# A nanobody interface with desulfoferrodoxin

Target, desulfoferrodoxin: MKEPKFFRCKHCGNIVEKIYDSGVVPVCCDEEMEELVANTVDASKEKHVPSVSVDGNIVKVQVGEVAHPMEEKHYIMWIYLLTKKGCQRKNLEPGEEPKAVFTLEDDELIAVYEYCNLHGLWKKELK

Starting nanobody, numbered sequentially along the chain: QWQLVESGGGLVQAGGSLRLSCTASGFPVRRYETGWYRQTAGNEREWVAFILPNGRTYYADSVKGRFTISRDNAKNTVYLQMNSLKPEDTAVYYCAATIFKAGRNELYWGQGTPVTVSS

Computed backbone of the complex, before any changes:
Amino acid sequence: MKEPKFFRCKHCGNIVEKIYDSGVVPVCCDEEMEELVANTVDASKEKHVPSVSVDGNIVKVQVGEVAHPMEEKHYIMWIYLLTKKGCQRKNLEPGEEPKAVFTLEDDELIAVYEYCNLHGLWKKELK
Amino acid sequence: QWQLVESGGGLVQAGGSLRLSCTASGFPVRRYETGWYRQTAGNEREWVAFILPNGRTYYADSVKGRFTISRDNAKNTVYLQMNSLKPEDTAVYYCAATIFKAGRNELYWGQGTPVTVSS
Repeated sequence: MKEPKFFRCKHCGNIVEKIYDSGVVPVCCDEEMEELVANTVDASKEKHVPSVSVDGNIVKVQVGEVAHPMEEKHYIMWIYLLTKKGCQRKNLEPGEEPKAVFTLEDDELIAVYEYCNLHGLWKKELK
Repeated sequence: QWQLVESGGGLVQAGGSLRLSCTASGFPVRRYETGWYRQTAGNEREWVAFILPNGRTYYADSVKGRFTISRDNAKNTVYLQMNSLKPEDTAVYYCAATIFKAGRNELYWGQGTPVTVSS
């Protein structure tokens, strides 16, 4: 199991995930990108740590236990599952509910991540 | 050193127009989410409009259809064209650029330019 590595450009806001990690830090806007470290920003945990429900092969996620705002200036941009065999990501837009439903097939959920455009990366580990 | 300098504020009658300018120095404005906030007396600053590095623009509901944000990369300047002004648009207008620090967005602020809309 490999934790996903996400990086954000300090300047333009590009976000990347390393699919294969060579150990070299990505560069954007002439500068090394900043690695996103989950659960490290000082903000409301009840609105940011994903709330996860698993029923058989169905994974339901809300961000968070208290629903997060979904406004143009402040919203959850995506929800991401780390599984034993890979990952799944669903993008969200302002005005949508901060929720996603996923189906696992011959797989096992490890962790759930979400990214808030103002307050960074957050995760809930299941294993 | 970074600097954001706003200009173009002043007194205008309701129904009128103003164009605010925000000129950046020390960094290229094209690489940052940049925009405008405003503050009325006794209230927190509220966002008004912003433009992303990729050119996409956003507007607060209260100004949609009346205000237009634009960017001139050659002059390193962001503009706010304010049309059909109302007395409730009276505020100090601040330019801000979004920077990413310690896992979250923070705002780098200009000093503000006052706008007064009289009836």

All structures here, and every rise, fall or lack of change in affinity, are computed rather than measured.

## CDR2 and the other binding loops

Trial 1 combines Tyr58Gly in CDR2 with Thr98Asp in CDR3, and predicted affinity decreases relative to the starting design, the initial reference. Binder Tyr58 rests against target Glu72, which glycine hardly reaches. Binder Thr98 only grazes target His11 and Lys73, whereas aspartate forms a salt bridge with that lysine. The new charge pair may fail to repay the lost packing, but the two effects cannot be separated. Neither change is kept.

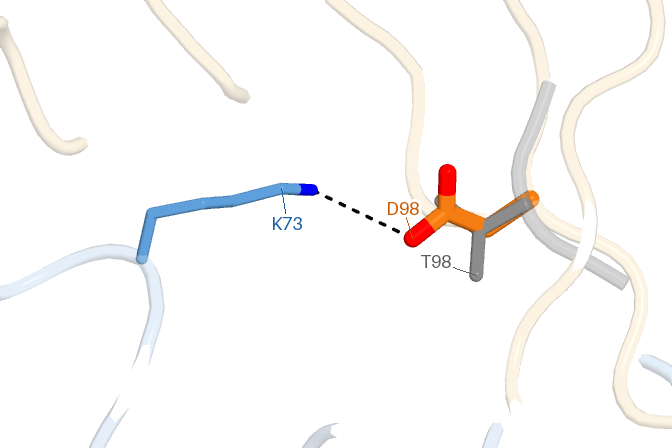
Thr98Asp beside target Lys73, with the old side chain in gray, the new one in orange and the target in blue. Each close-up shows one of several predicted models, with close polar atoms joined by dashes; the discussion ignores those that don't recur across predictions.

Trial 2 makes Phe50Pro in CDR2 together with Gly103Ala and Arg104Phe in CDR3. Predicted affinity decreases sharply. In the reference, binder Phe50 lies against target Lys73, the backbone of binder Gly103 hydrogen-bonds to target Glu34, and binder Arg104 leans on target Val41. The variant cannot be placed reliably on the target, so its contacts are unknown. Proline could distort a strand and alanine could restrict a turn, but no single change can be blamed. The reference stands.

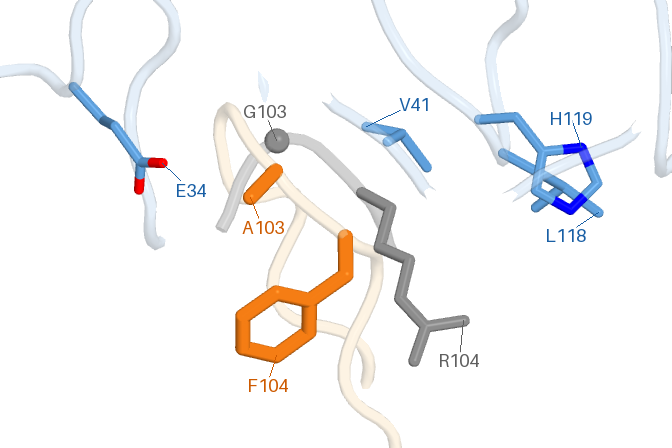
Gly103Ala and Arg104Phe, overlaid on the reference pose near target Glu34, Val41, Leu118 and His119.

In trial 3, Arg30Ser in CDR1, Leu52Lys in CDR2 and Ala102His in CDR3 together increase predicted affinity. Binder positions 30 and 52 make no lasting contact with the target before or after. Binder Ala102 has a backbone hydrogen bond to target Glu34, while histidine only brushes target Glu34 and Val41. The gains appear elsewhere: the binder's framework Tyr37 hydrogen-bonds to target Lys73, and its Arg104 settles against target His119. The benefit may therefore be indirect. All three changes enter the new reference.

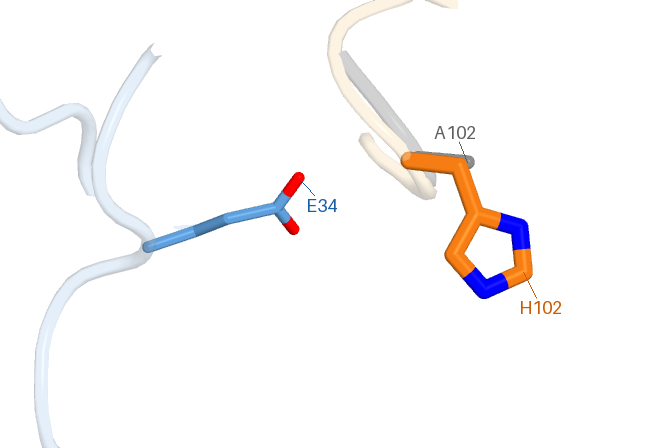
Ala102His beside target Glu34.

## CDR3 and the target segment from Arg8 to Gly13

Trial 4 makes Phe100Tyr alone, and predicted affinity is essentially unchanged. Binder Phe100 lies against target Arg8, Lys10, Glu34 and Leu36. Tyrosine keeps the first two partners, trades the others for target His11, Cys12 and Gly13, and forms a main-chain hydrogen bond with Lys10. The backbones of binder Gly103 and Arg104 gain hydrogen bonds to target Gly120 and Arg8, respectively, but Arg104 loses its hold on target His119. Gains and losses seem to balance, and the reference keeps phenylalanine.

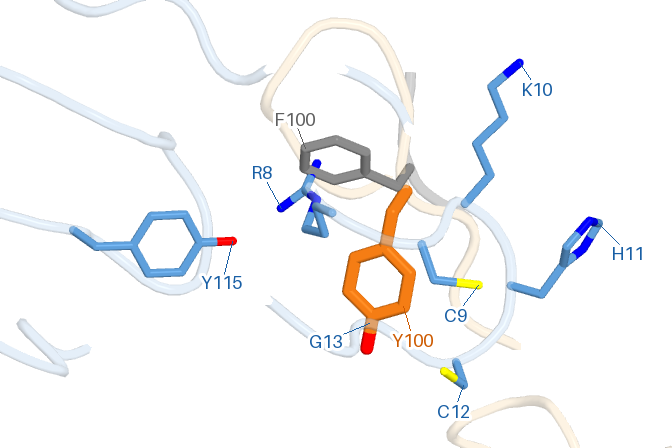
Phe100Tyr with target Arg8 through Gly13 and Tyr115.

Trial 5 pairs Phe100His with Asn105Trp, both in CDR3, and predicted affinity decreases. Like tyrosine, histidine leaves target Glu34 and Leu36 for Gly13 and a main-chain bond with Lys10. Tryptophan preserves the packing and backbone bond that binder Asn105 makes with target Leu118, but not its hydrogen bonds to target Arg8 and the Asn117 backbone. Binder Tyr37 and Arg104 also lose hydrogen bonds, although Gly103 gains one. The thinner polar network may explain the decrease, and both changes are dropped.

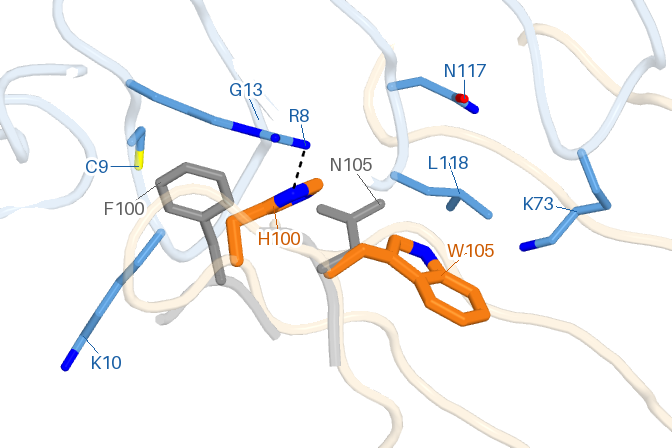
Phe100His and Asn105Trp among target residues including Arg8, Lys10, Gly13, Asn117 and Leu118.

In trial 6, Phe100Tyr comes with Thr34Ile in CDR1, and predicted affinity increases. The tyrosine again lies along target Arg8, Lys10, His11 and Gly13, with a main-chain bond to Lys10. Binder position 34 has no persistent target contact with either side chain, and binder Arg104 and Asn105 lose hydrogen bonds, so the contacts do not explain the gain. Because Phe100Tyr alone is neutral, isoleucine probably contributes, perhaps by supporting the loops from within the fold or by acting jointly with the tyrosine. Both changes are carried forward.

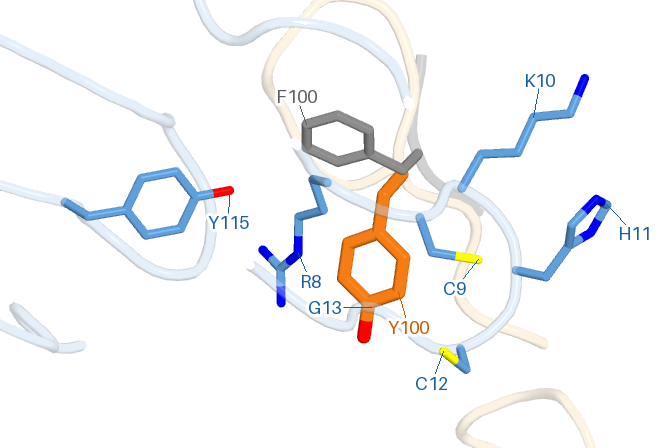
Phe100Tyr beside target residues including Arg8, Lys10, His11 and Gly13.

## Around target Glu72 and Lys73

Trial 7, Phe50Gln in CDR2, leaves predicted affinity about level. The phenyl ring's packing against target Glu72 and Lys73 gives way to a hydrogen bond with Lys73. Binder Tyr59 and Lys64 gain polar contacts with target Glu72, and binder Arg56 pairs with target Glu93. In exchange, binder Glu33 loses its salt bridge to target Lys73, and CDR3 loses contacts with target Glu34 and Val41. A neutral amide appears able to stand in for the ring, but the reference retains Phe50.

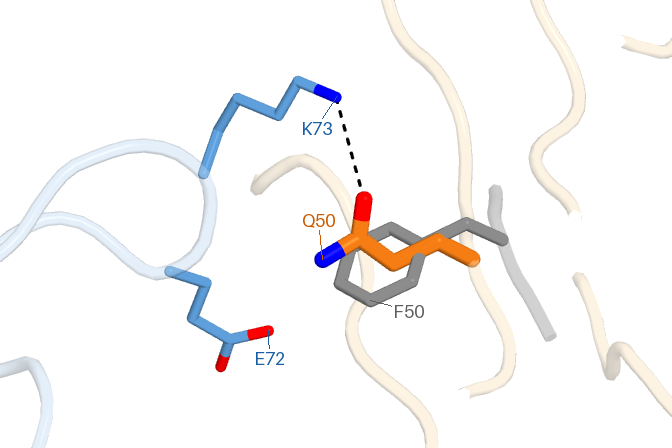
Phe50Gln beside target Glu72 and Lys73.

Trial 8 brings together Tyr32Val in CDR1, Tyr58Gly and the reversion Tyr100Phe. Predicted affinity decreases. Binder Tyr32 both packs against and hydrogen-bonds to target His11, which the short, nonpolar valine scarcely meets. Glycine again gives up most contact with target Glu72, and phenylalanine returns toward target Glu34 and Leu36. Binder Asn105 also separates from target Leu118. New contacts, including binder Trp2 against target His11, apparently do not compensate. None of the changes is retained.

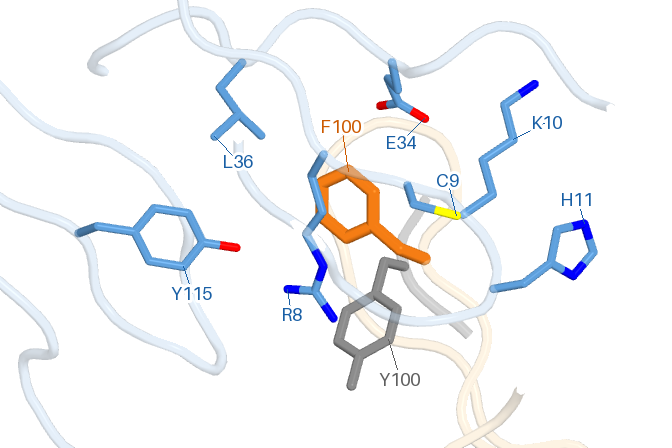
Tyr100Phe among target residues including Arg8, Lys10, His11, Glu34 and Leu36.

## CDR1 and CDR3 at the target's His11 loop

With Arg31Asn, the sole change in trial 9, predicted affinity decreases. Binder Arg31 in CDR1 makes a main-chain hydrogen bond with target Cys12, rests on target Cys29 and forms a salt bridge with target Asp30. Asparagine preserves the cysteine contacts but, being uncharged, cannot form the bridge. This points to the charge pair as a useful part of the interface. Arginine stays.

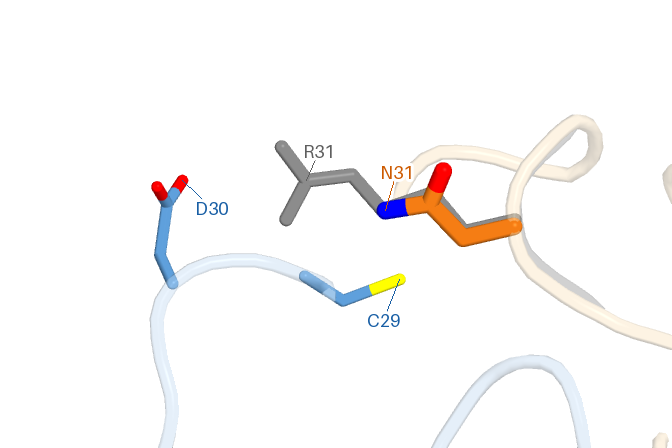
Arg31Asn beside target Cys29 and Asp30.

Trial 10 combines Arg31Lys, Tyr32Arg and Tyr58Leu, giving a large decrease in predicted affinity. Lysine keeps the positive charge yet loses the bridge to target Asp30, suggesting that arginine's reach or shape matters. The new binder Arg32 still packs against and hydrogen-bonds to target His11, while leucine makes only glancing contact with target Glu72. Binder Glu33 and Phe50 also let go of target Lys73. With losses at several sites, the cost cannot be assigned to one change, and the reference is kept.

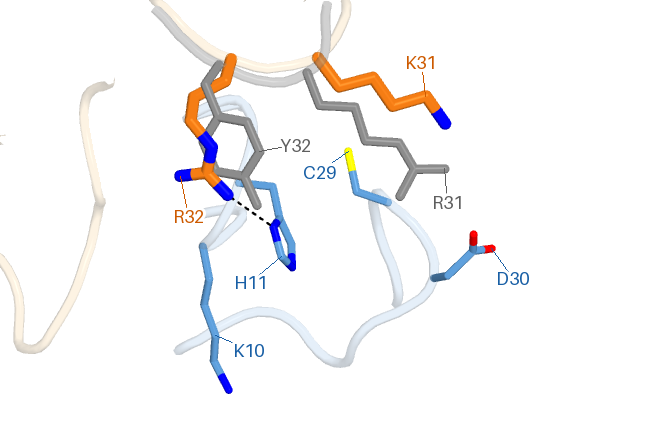
Arg31Lys and Tyr32Arg with target Lys10, His11, Cys29 and Asp30.

In trial 11, Tyr100Glu in CDR3 decreases predicted affinity steeply. Binder Tyr100 spreads across target Arg8, Lys10, His11 and Gly13, but no dependable bound arrangement emerges for the glutamate variant. An acid might seem well matched to the nearby arginine and lysine, yet the result suggests that this patch favors a broad ring to lie against their long side chains. Tyrosine remains.

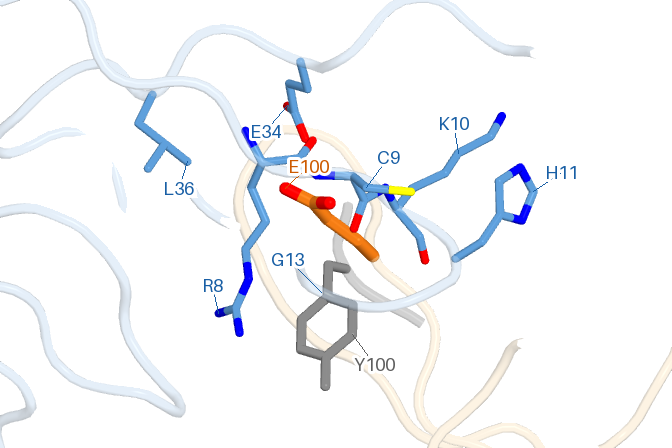
Tyr100Glu, overlaid on the reference pose near target residues including Arg8, Lys10, His11 and Gly13.

Trial 12 introduces Arg31Tyr and Tyr32Lys, and predicted affinity decreases greatly. Binder Tyr31 keeps the contacts with target Cys12 and Cys29 but offers target Asp30 a hydrogen bond in place of a salt bridge. Binder Lys32 hydrogen-bonds to target His11 without the packing that the ring supplied. The pair still consists of one basic and one aromatic residue, so their placement seems to count for more than their overall composition. Neither change is adopted.

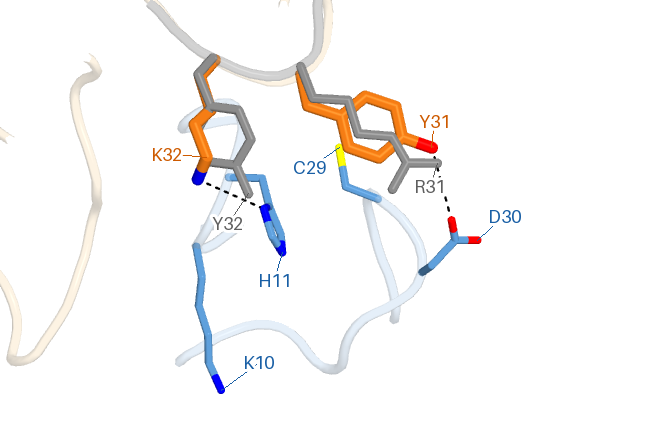
Arg31Tyr and Tyr32Lys with target Lys10, His11, Cys29 and Asp30.

## The CDR2 surface and the base of CDR3

Trial 13 makes Phe50Glu, and a large decrease in predicted affinity follows. Binder Phe50 covers target Glu72 and Lys73, whereas the variant's position on the target is too uncertain to assign contacts. Glutamate could in principle pair with the lysine, but it would also sit near target Glu72 and possibly binder Glu33. Since the similarly sized glutamine is tolerated, negative charge is a likelier cause than loss of the ring. The reference keeps Phe50.

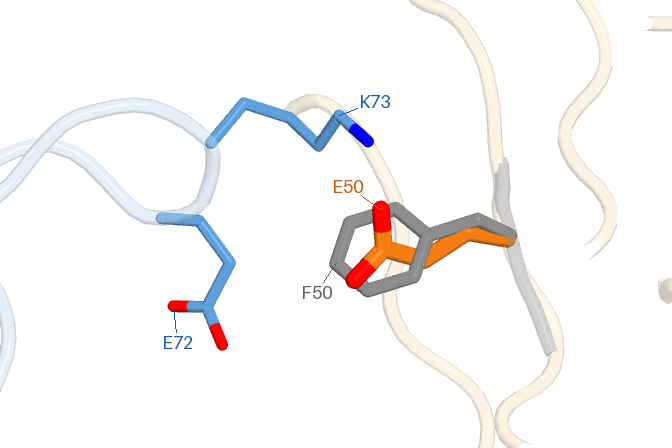
Phe50Glu, overlaid on the reference pose beside target Glu72 and Lys73.

Trial 14, Ile99Tyr in CDR3, has no appreciable effect on predicted affinity. Both side chains merely skim target Lys10. Unlike its neighbour at position 100, this binder residue appears to offer the target little surface, even with a ring. Isoleucine is retained.

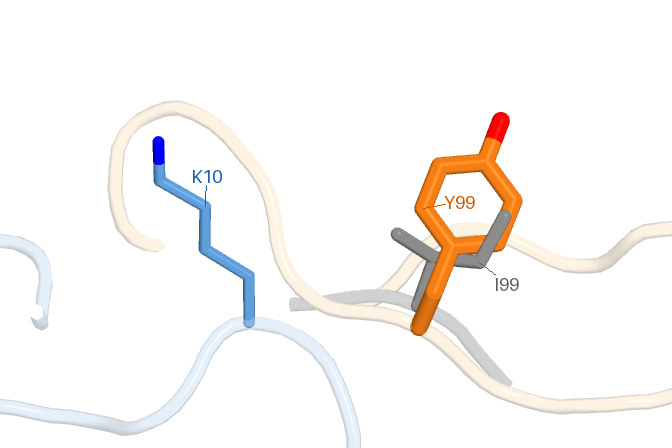
Ile99Tyr beside target Lys10.

In trial 15, Tyr58Ala in CDR2 increases predicted affinity. Alanine still sits against target Glu72, a contact that the glycine and leucine variants largely lose, although those carry other changes too. A methyl group may be enough here and may fit more easily than a large side chain. In CDR3, binder Arg104 gains a hydrogen bond to the backbone of target Asp42, while binder Gly103 and Asn105 lose backbone bonds to target Glu34 and Leu118. These contacts do not clearly account for the increase. The change joins the reference.

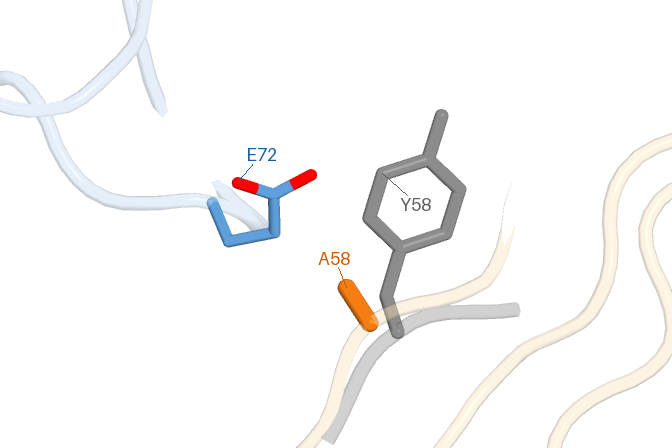
Tyr58Ala beside target Glu72.

## The interface as a whole

The best design is that of trial 15, which carries Arg30Ser, Thr34Ile, Leu52Lys, Tyr58Ala, Phe100Tyr and Ala102His. Its predicted affinity is far higher than that of the starting design, and its interface is modelled with moderate confidence.

Final nanobody: QWQLVESGGGLVQAGGSLRLSCTASGFPVSRYEIGWYRQTAGNEREWVAFIKPNGRTAYADSVKGRFTISRDNAKNTVYLQMNSLKPEDTAVYYCAATIYKHGRNELYWGQGTPVTVSS

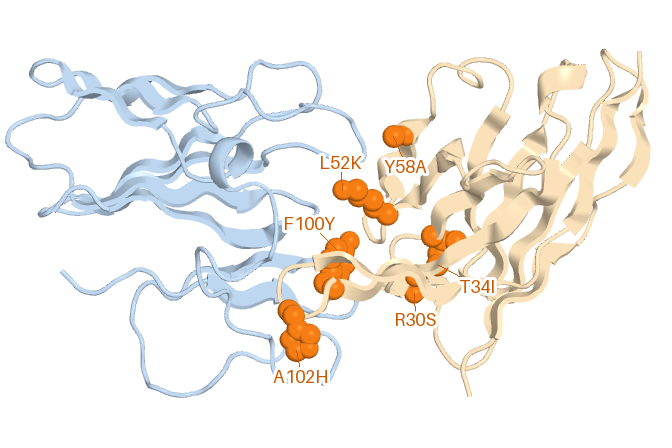
The final complex, with the target in pale blue, the binder in pale orange and the side chains that differ from the start as orange spheres.

In CDR1, the predictions favor arginine at position 31 to pair with target Asp30. They also favor tyrosine at 32 against target His11, although its replacements occur only alongside other changes. In CDR3, they favor phenylalanine or tyrosine at 100 across target Arg8 and Lys10, with binder Arg104 and Asn105 extending the interface to target Val41 and Leu118.

Around target Lys73, the favored arrangement has binder Glu33 supplying a salt bridge, Tyr37 a hydrogen bond, and Trp47 and Phe50 the packing, with glutamine an acceptable alternative at 50. Alanine is preferred at binder position 58, beside target Glu72. Binder Ser30, Lys52 and His102 are supported only as a group, and Ile34 only in the presence of Tyr100.

The predictions argue against giving up the salt bridge at binder position 31 and, less certainly, against proline at 50 or glycine at 58. They most clearly disfavor glutamate at 50 or 100, even though each faces a positively charged target residue.